Side-chain preferences of a minibinder against a HicB-like antitoxin

A single tryptophan, set in a helix among alanines and acidic residues, marked the site on the target, a protein containing the HicB-like antitoxin domain of a toxin-antitoxin system. Nearby lay a loop with a proline and a glycine, leading into a strand that carried a methionine.

The target sequence was: MTLNEYMELPYRMEVVPDKEEGGYAVMFPELPGCMTCGETLESAVSNAEDAKKEWILAALEEGQEIPMPDGLNDYSGQFKLRIPKSLHRQLSEQSKREGISMNQYCLYLLSRNDAIHSQG

The starting design was a helical minibinder of 72 residues: SPTFEEAWARAKRRFARIVREEGVEISEEMLAPYLIGLKALMRLKMKGKGPTPEEVPSEAFLKDYLRRVLAQ

Co-folded model of the target and the binder:
Amino acid sequence: MTLNEYMELPYRMEVVPDKEEGGYAVMFPELPGCMTCGETLESAVSNAEDAKKEWILAALEEGQEIPMPDGLNDYSGQFKLRIPKSLHRQLSEQSKREGISMNQYCLYLLSRNDAIHSQG
Amino acid sequence: SPTFEEAWARAKRRFARIVREEGVEISEEMLAPYLIGLKALMRLKMKGKGPTPEEVPSEAFLKDYLRRVLAQ
């Protein structure tokens, strides 16, 4: 598989606020050691895309196995959710303030809460 | 380039030392993908991108990396 093909695969992204340093820490749990951070959510997400790309390039160069995303065959990574209009507006406004897409903002919120739950 | 390869070799040795000093029990097989991650971060640093310091990764950076990726 090529870099571009791997980049299209639905690797999970976890984004959490860094309480000690400020900003956000980001990692791809399915790609061991693939992590970064950013002062803003926008920069953290941008840095995460770069980190994933460089991780895959380094793995291809070194002949390191690149794991497939969990449940790739069972899940598309897409679903439809109906939400109240007020929540939709809030998500749109918050994502704009963070400088990222609404989809990326929702991914951040879902990943953050899932990581907290998994620790429990 | 020889400059990156020299920095990478030094970073690998320093990271291995820090893993040992922090008492992390990990096989070479399990460590390998984390070295890939470190190499990727160093390449971003050499391109002036990402969150790594401007210089060759400091000991403080490597300890933070270890903490975040190897869950002690």

All structures and outcomes were computed rather than measured, with each effect judged by comparing predicted interfaces. Every mutant was made from, and compared with, the best design so far, called the template.

In the starting model, the binder's second helix lay against target Pro32, Met35 and the helix bearing Trp55. Binder Lys39, Arg43 and Lys47 formed salt bridges with target glutamates, while Tyr65 and Arg68 of the fourth helix rested on target Met35.

The binder was first modified through Gly37Leu, and its predicted affinity fell sharply. The glycine, in the second helix, had only grazed target Gly33 and Trp55, and with leucine the complex could not be modelled reliably. Glycine lets a helix approach another surface closely, so there was probably no room for a bulky side chain.

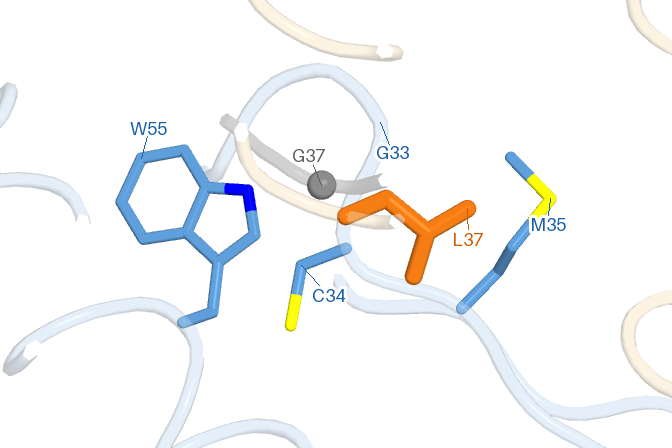
Gly37Leu is shown with the old residue in gray, the new one in orange, and target Gly33, Cys34, Met35 and Trp55 in blue. In every panel, a dashed line is a polar contact in that particular model; the text goes by what most predictions agree on, which may be fewer bonds.

The Leu44Phe mutant was predicted to bind less strongly. Leucine, late in the second helix, had lain against target Asp50 and Ala51. Phenylalanine touched target Asn47, Asp50 and Glu54 but left Ala51, suggesting that the ring was too broad to settle over the small alanine.

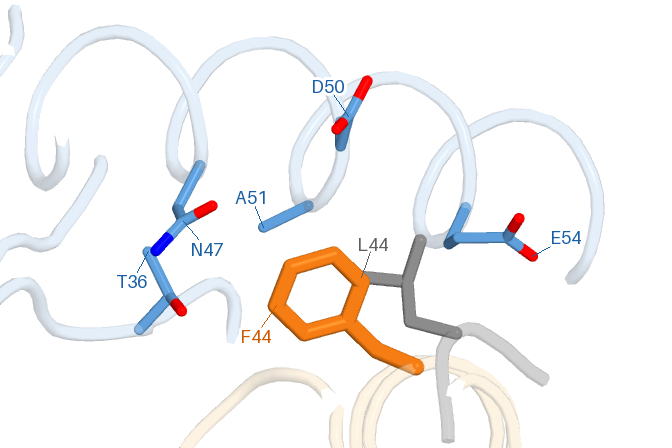
Leu44Phe is shown with target Asn47, Asp50, Ala51 and Glu54.

With Pro57Ser, the binder ranked above the template in predicted affinity, and the substitution was carried forward. Neither residue, in the third helix, made a lasting contact with the target. Elsewhere, binder Trp8 gained a hydrogen bond to target Glu62, and binder Arg68 a salt bridge with target Glu21. Removing proline's constraint on the backbone may have let the helices adjust, although no direct contact explained the gain.

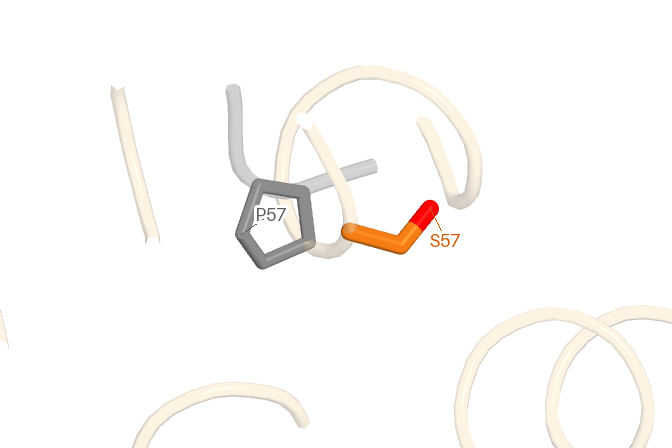
Pro57Ser is shown with the old binder laid onto the new pose and no target residue near enough to draw.

Leu41Phe raised the computed affinity, and this mutant became the template. Leucine in the second helix had only brushed target Met35, whereas phenylalanine packed against it. Binder Met30 also came to rest on target Pro32, and binder Arg43 on target Glu54. Aromatic rings pair well with methionine, but the benefit could also have come from these adjustments along the helix.

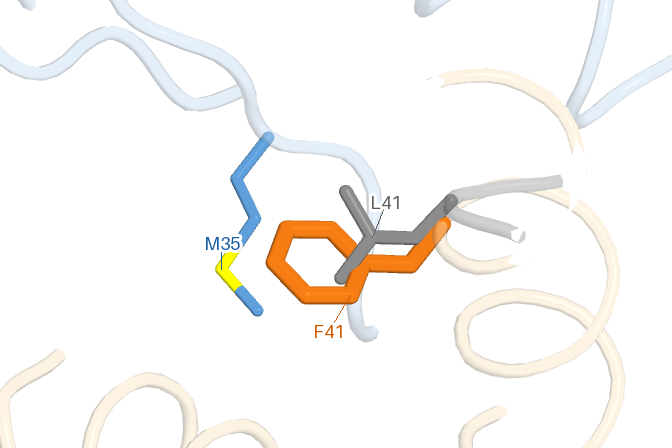
Leu41Phe is shown beside target Met35.

The Trp8Lys mutant was expected to bind far less strongly. Tryptophan in the first helix had both packed against and hydrogen-bonded to target Glu62, while lysine found no stable partner despite its complementary charge. The binder shifted, making new contacts with target Met27, Cys37 and Asp50, but its Met30 and Tyr34 left target Pro32. The ring probably helped to hold the binder in position.

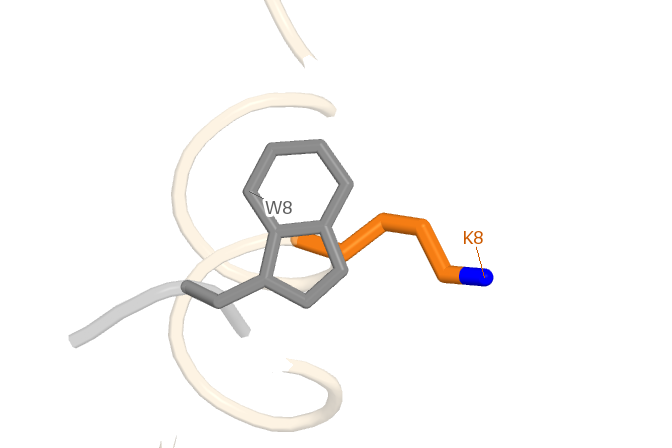
Trp8Lys is shown with the old binder laid onto the new pose and no target residue within drawing range.

With Ala40Leu, the binder ranked far below the template in predicted affinity. Alanine in the second helix had fitted against target Glu54 and Trp55, and the mutant had no trustworthy placement on the target. A methyl group apparently filled the available space, so a larger hydrophobic group would have pushed the helices apart.

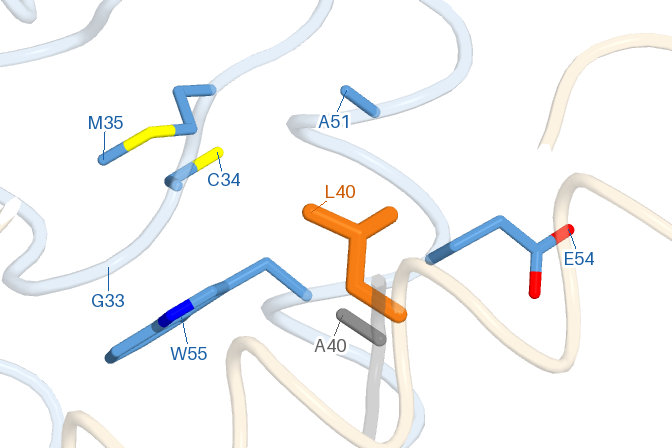
Ala40Leu is shown with target Gly33, Met35, Ala51, Glu54 and Trp55.

When the binder was modified through Leu44Tyr, its modelled affinity fell. Leucine's packing against target Asp50, Ala51 and Glu54 gave way to packing and hydrogen bonds with target Thr36 and Asn47, and binder Met30 left target Pro32. Like phenylalanine, tyrosine did not sit on Ala51, and its new hydrogen bonds seemed insufficient to offset the poorer fit.

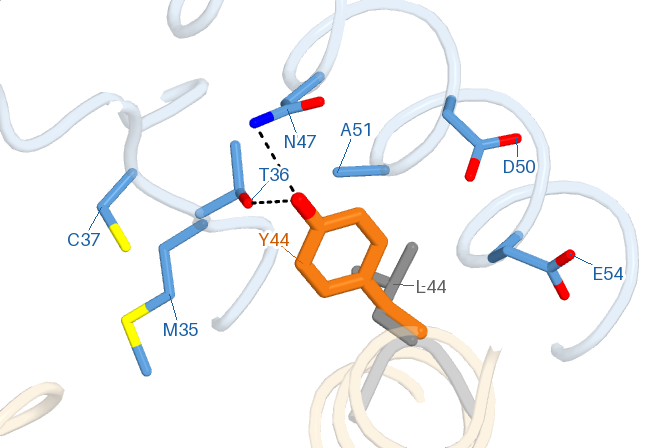
Leu44Tyr is shown with target Thr36, Asn47, Asp50, Ala51 and Glu54.

The Leu44Val mutant was predicted to bind about as strongly as the template. Valine gave up target Asp50 but stayed on Ala51 and Glu54, while binder Met30 again left target Pro32. A compact aliphatic group appeared to serve where the rings had not. A tie did not displace the template, so leucine remained.

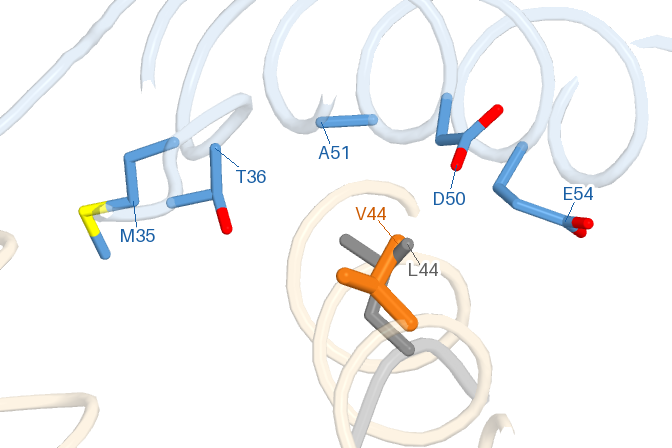
Leu44Val is shown with target Asp50, Ala51 and Glu54.

With Arg67His, the binder ranked alongside the template in computed affinity. Neither side chain at this fourth-helix position engaged the target steadily, which probably accounted for the tolerance. The contact between binder Met30 and target Pro32 was lost here too, without evident cost.

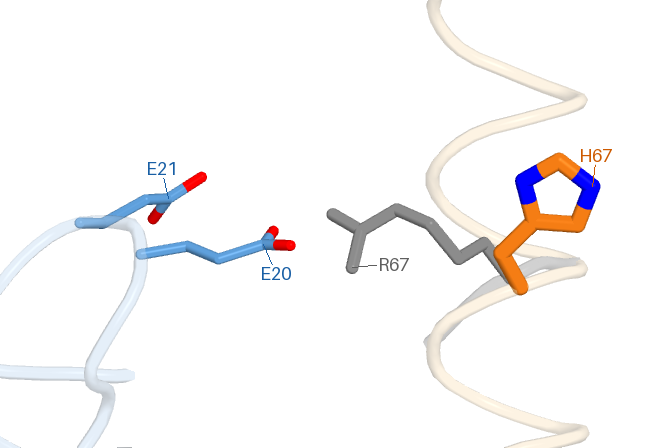
Arg67His is shown with target Glu20 and Glu21.

After the Ala32Gly substitution, predicted affinity held steady. Alanine and glycine alike, early in the second helix, only skimmed target Gln64, and neighbouring binder Pro33 gained a contact with that glutamine. Glycine usually makes a helix less stable, but the methyl group seemed dispensable for this interface.

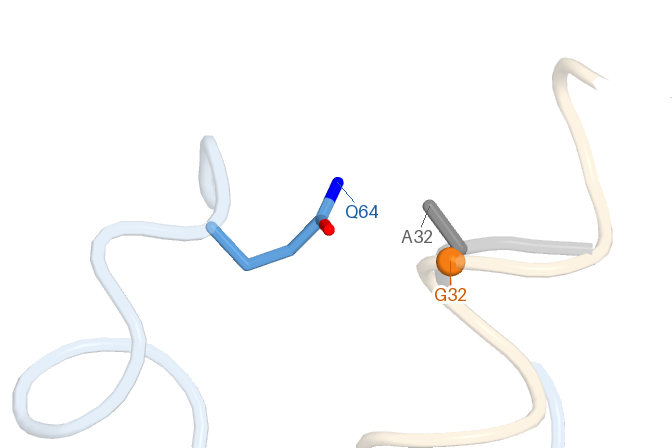
Ala32Gly is shown beside target Gln64.

The Phe41Arg mutant was expected to bind about as strongly as the template, which kept its phenylalanine. Arginine made only glancing contact with target Met35, and binder Met30, Arg43 and Tyr65 lost their packing on target Pro32, Glu54 and Met35, respectively. The contacts did not explain why these losses were tolerated, and the tie cautioned against crediting the earlier gain at this position to aromatic packing alone.

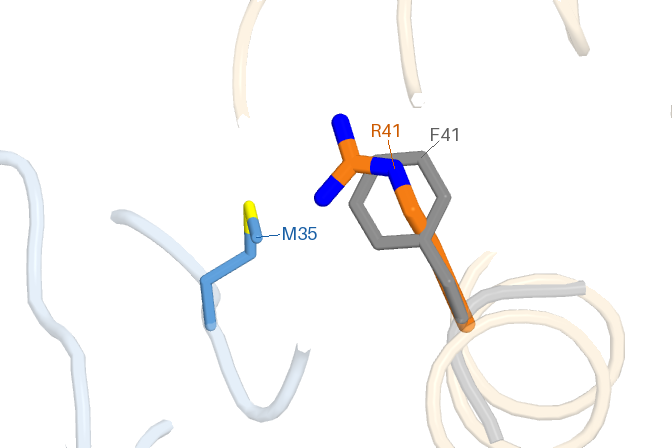
Phe41Arg is shown beside target Met35.

Ala40Ile placed the binder far below the template in predicted affinity. Isoleucine kept alanine's partners, target Glu54 and Trp55, and added Ala51, but the binder moved on the target. Binder Trp8 lost its hydrogen bond to target Glu62, and binder Ile36 left target Gln64. Target Glu21 gained a salt bridge with binder Lys45 but also came near the like charge of binder Asp64. Together with Ala40Leu, this suggested that extra bulk here disturbed the whole interface.

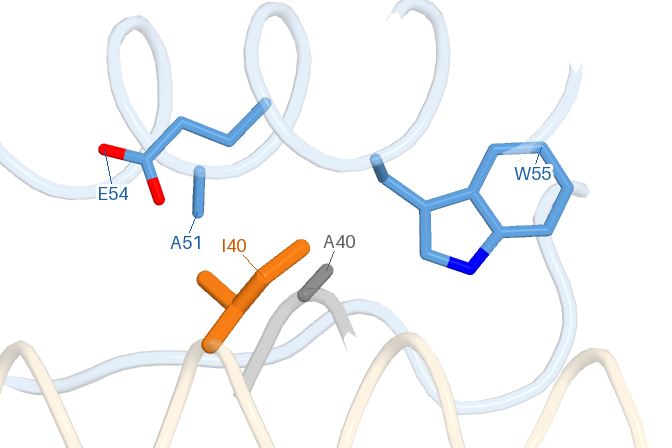
Ala40Ile is shown with target Ala51, Glu54 and Trp55.

The binder was next modified through Leu44Lys, and its computed affinity fell. Lysine kept the packing on target Ala51 and Glu54, and both it and binder Lys47 formed salt bridges with target Asp50. Binder Met30 and Arg43, however, lost their packing on target Pro32 and Glu54, respectively. The ion pairs may not have repaid the cost of drawing a charge partly out of water. Across the residues tried, the position appeared to prefer a compact, nonpolar side chain.

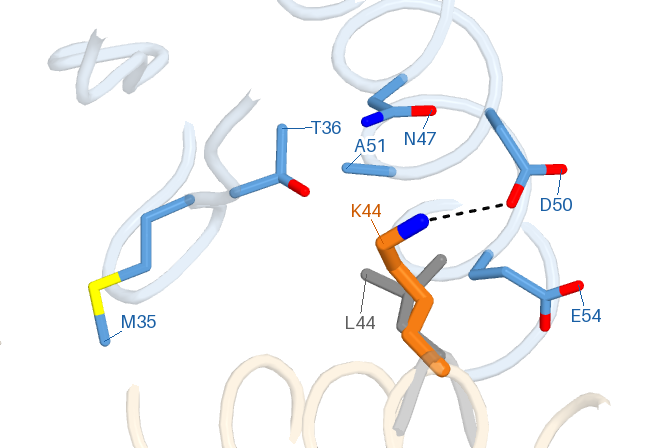
Leu44Lys is shown with target Asn47, Asp50, Ala51 and Glu54.

The Pro33Leu mutant was predicted to bind more strongly, and it became the template. Proline, early in the second helix, had touched only target Pro32. Leucine retained that contact and extended to target Trp55, Gln64 and Pro67, although binder Tyr34 left target Gly33. The longer side chain probably covered a largely nonpolar patch beyond proline's reach, and it may also have suited the helix better.

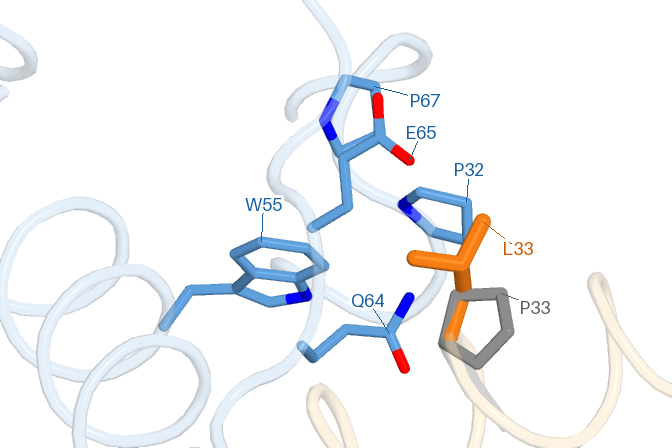
Pro33Leu is shown with target Pro32, Trp55, Gln64 and Pro67.

With Trp8Tyr, the binder ranked alongside the new template in modelled affinity. Tyrosine still lay against target Glu62, but the hydrogen bond was gone and binder Glu5 approached the same acidic residue. Set beside the lysine mutant, this implied that aromatic packing mattered more here than the hydrogen bond.

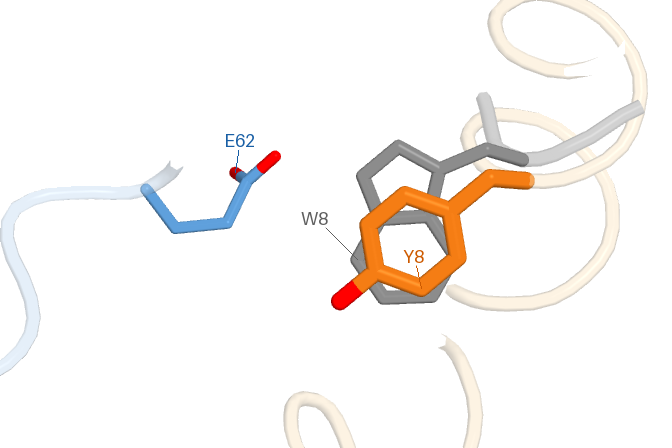
Trp8Tyr is shown beside target Glu62.

Ile36Val left the predicted affinity essentially unchanged. Isoleucine in the second helix had contacted target Trp55, Ala58, Ala59, Glu62 and Gln64, and valine reached all but Glu62. Shorter by a carbon but similarly branched, it seemed to preserve the important hydrophobic packing.

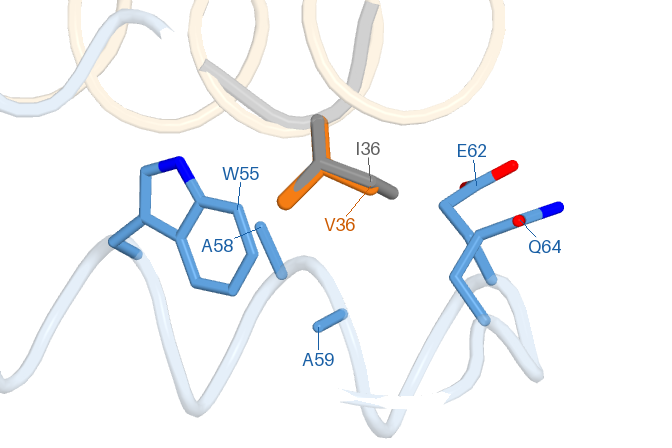
Ile36Val is shown with target Trp55, Ala58, Ala59, Glu62 and Gln64.

The Arg68Glu mutant was expected to bind about as strongly as the template. Both residues leaned on target Met35 from the fourth helix, and binder Val69 joined in after the substitution. Arginine had no salt bridge to lose in this template, so its contact probably depended on side-chain carbons that glutamate could also supply.

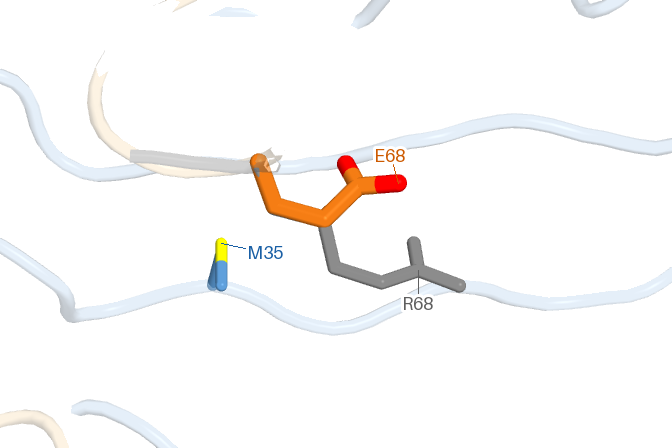
Arg68Glu is shown beside target Met35.

With Gly37His, the binder ranked far below the template in computed affinity. Glycine had lightly touched target Pro32, Gly33 and Trp55. Histidine packed against target Gly33, Cys34 and Trp55 and hydrogen-bonded to the Gly33 backbone. Despite some gains elsewhere, binder Leu33, Phe41 and Tyr65 lost target Pro67, Met35 and Gly33, respectively. As with leucine, the added side chain probably acted as a wedge between closely fitted surfaces.

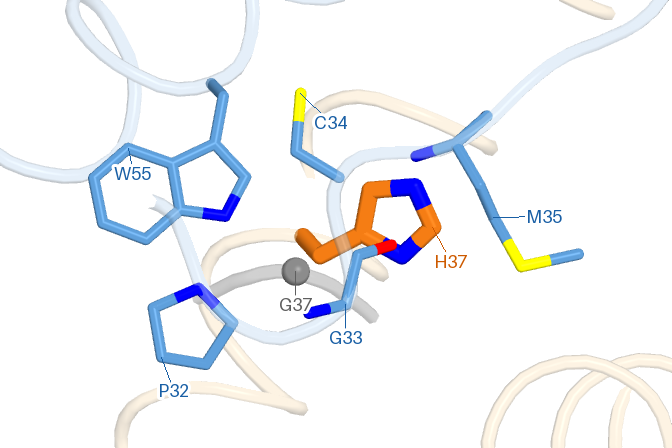
Gly37His is shown with target Pro32, Gly33, Cys34, Met35 and Trp55.

When the binder was modified through Tyr65Ala, its predicted affinity dropped steeply. Tyrosine in the fourth helix had covered target Gly33 and Met35, whereas alanine maintained no contact with the target. Binder Phe41 and Arg68 also came away from Met35, suggesting that the ring supported a cluster of side chains around the target methionine.

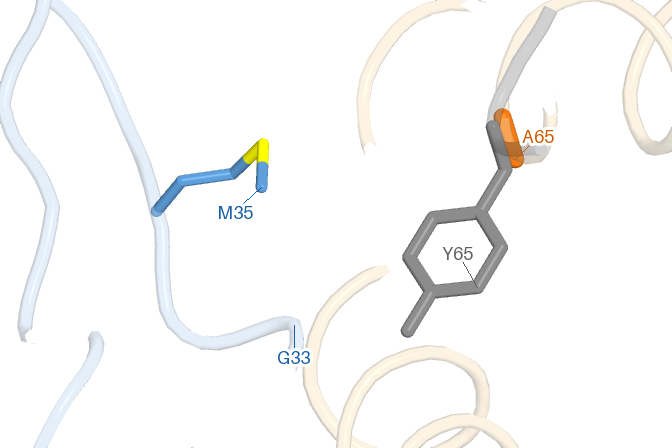
Tyr65Ala is shown with target Gly33 and Met35.

The best design overall carried Pro57Ser, Leu41Phe and Pro33Leu. It ranked far above the starting design in predicted binding, and its interface was modelled with confidence.

Its sequence was: SPTFEEAWARAKRRFARIVREEGVEISEEMLALYLIGLKAFMRLKMKGKGPTPEEVSSEAFLKDYLRRVLAQ

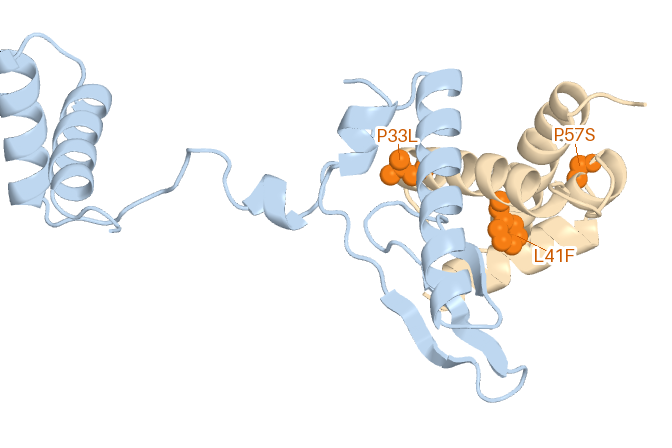
The final complex is shown with the target in pale blue, the binder in pale orange, and side chains that differ from the start as orange spheres.

The predictions favored a binder helix lying close against target Trp55 and the adjacent loop, with glycine at binder position 37 and alanine at 40. Around these small residues they favored aliphatic side chains: leucine at 33 to span target Pro32, Trp55 and Pro67, isoleucine or valine at 36, and leucine or valine at 44 over target Ala51. Aromatic support came from binder Tyr65 on target Gly33 and Met35, and from tryptophan or tyrosine at binder position 8 on target Glu62. At binder position 41, phenylalanine outranked leucine and arginine matched phenylalanine, while away from the interface serine outranked proline at 57. Binder Lys39, Arg43 and Lys47 paired with target Glu54, Glu61 and Glu62 between them, although their contributions were not tested.

The changes to avoid, by these predictions, were added bulk at binder positions 37 and 40, loss of the ring at 8 or 65, and an aromatic residue or lysine at 44. New hydrogen bonds and salt bridges did not rescue such mutants, so the modelled site appeared to reward a close fit of shape above additional polar contacts.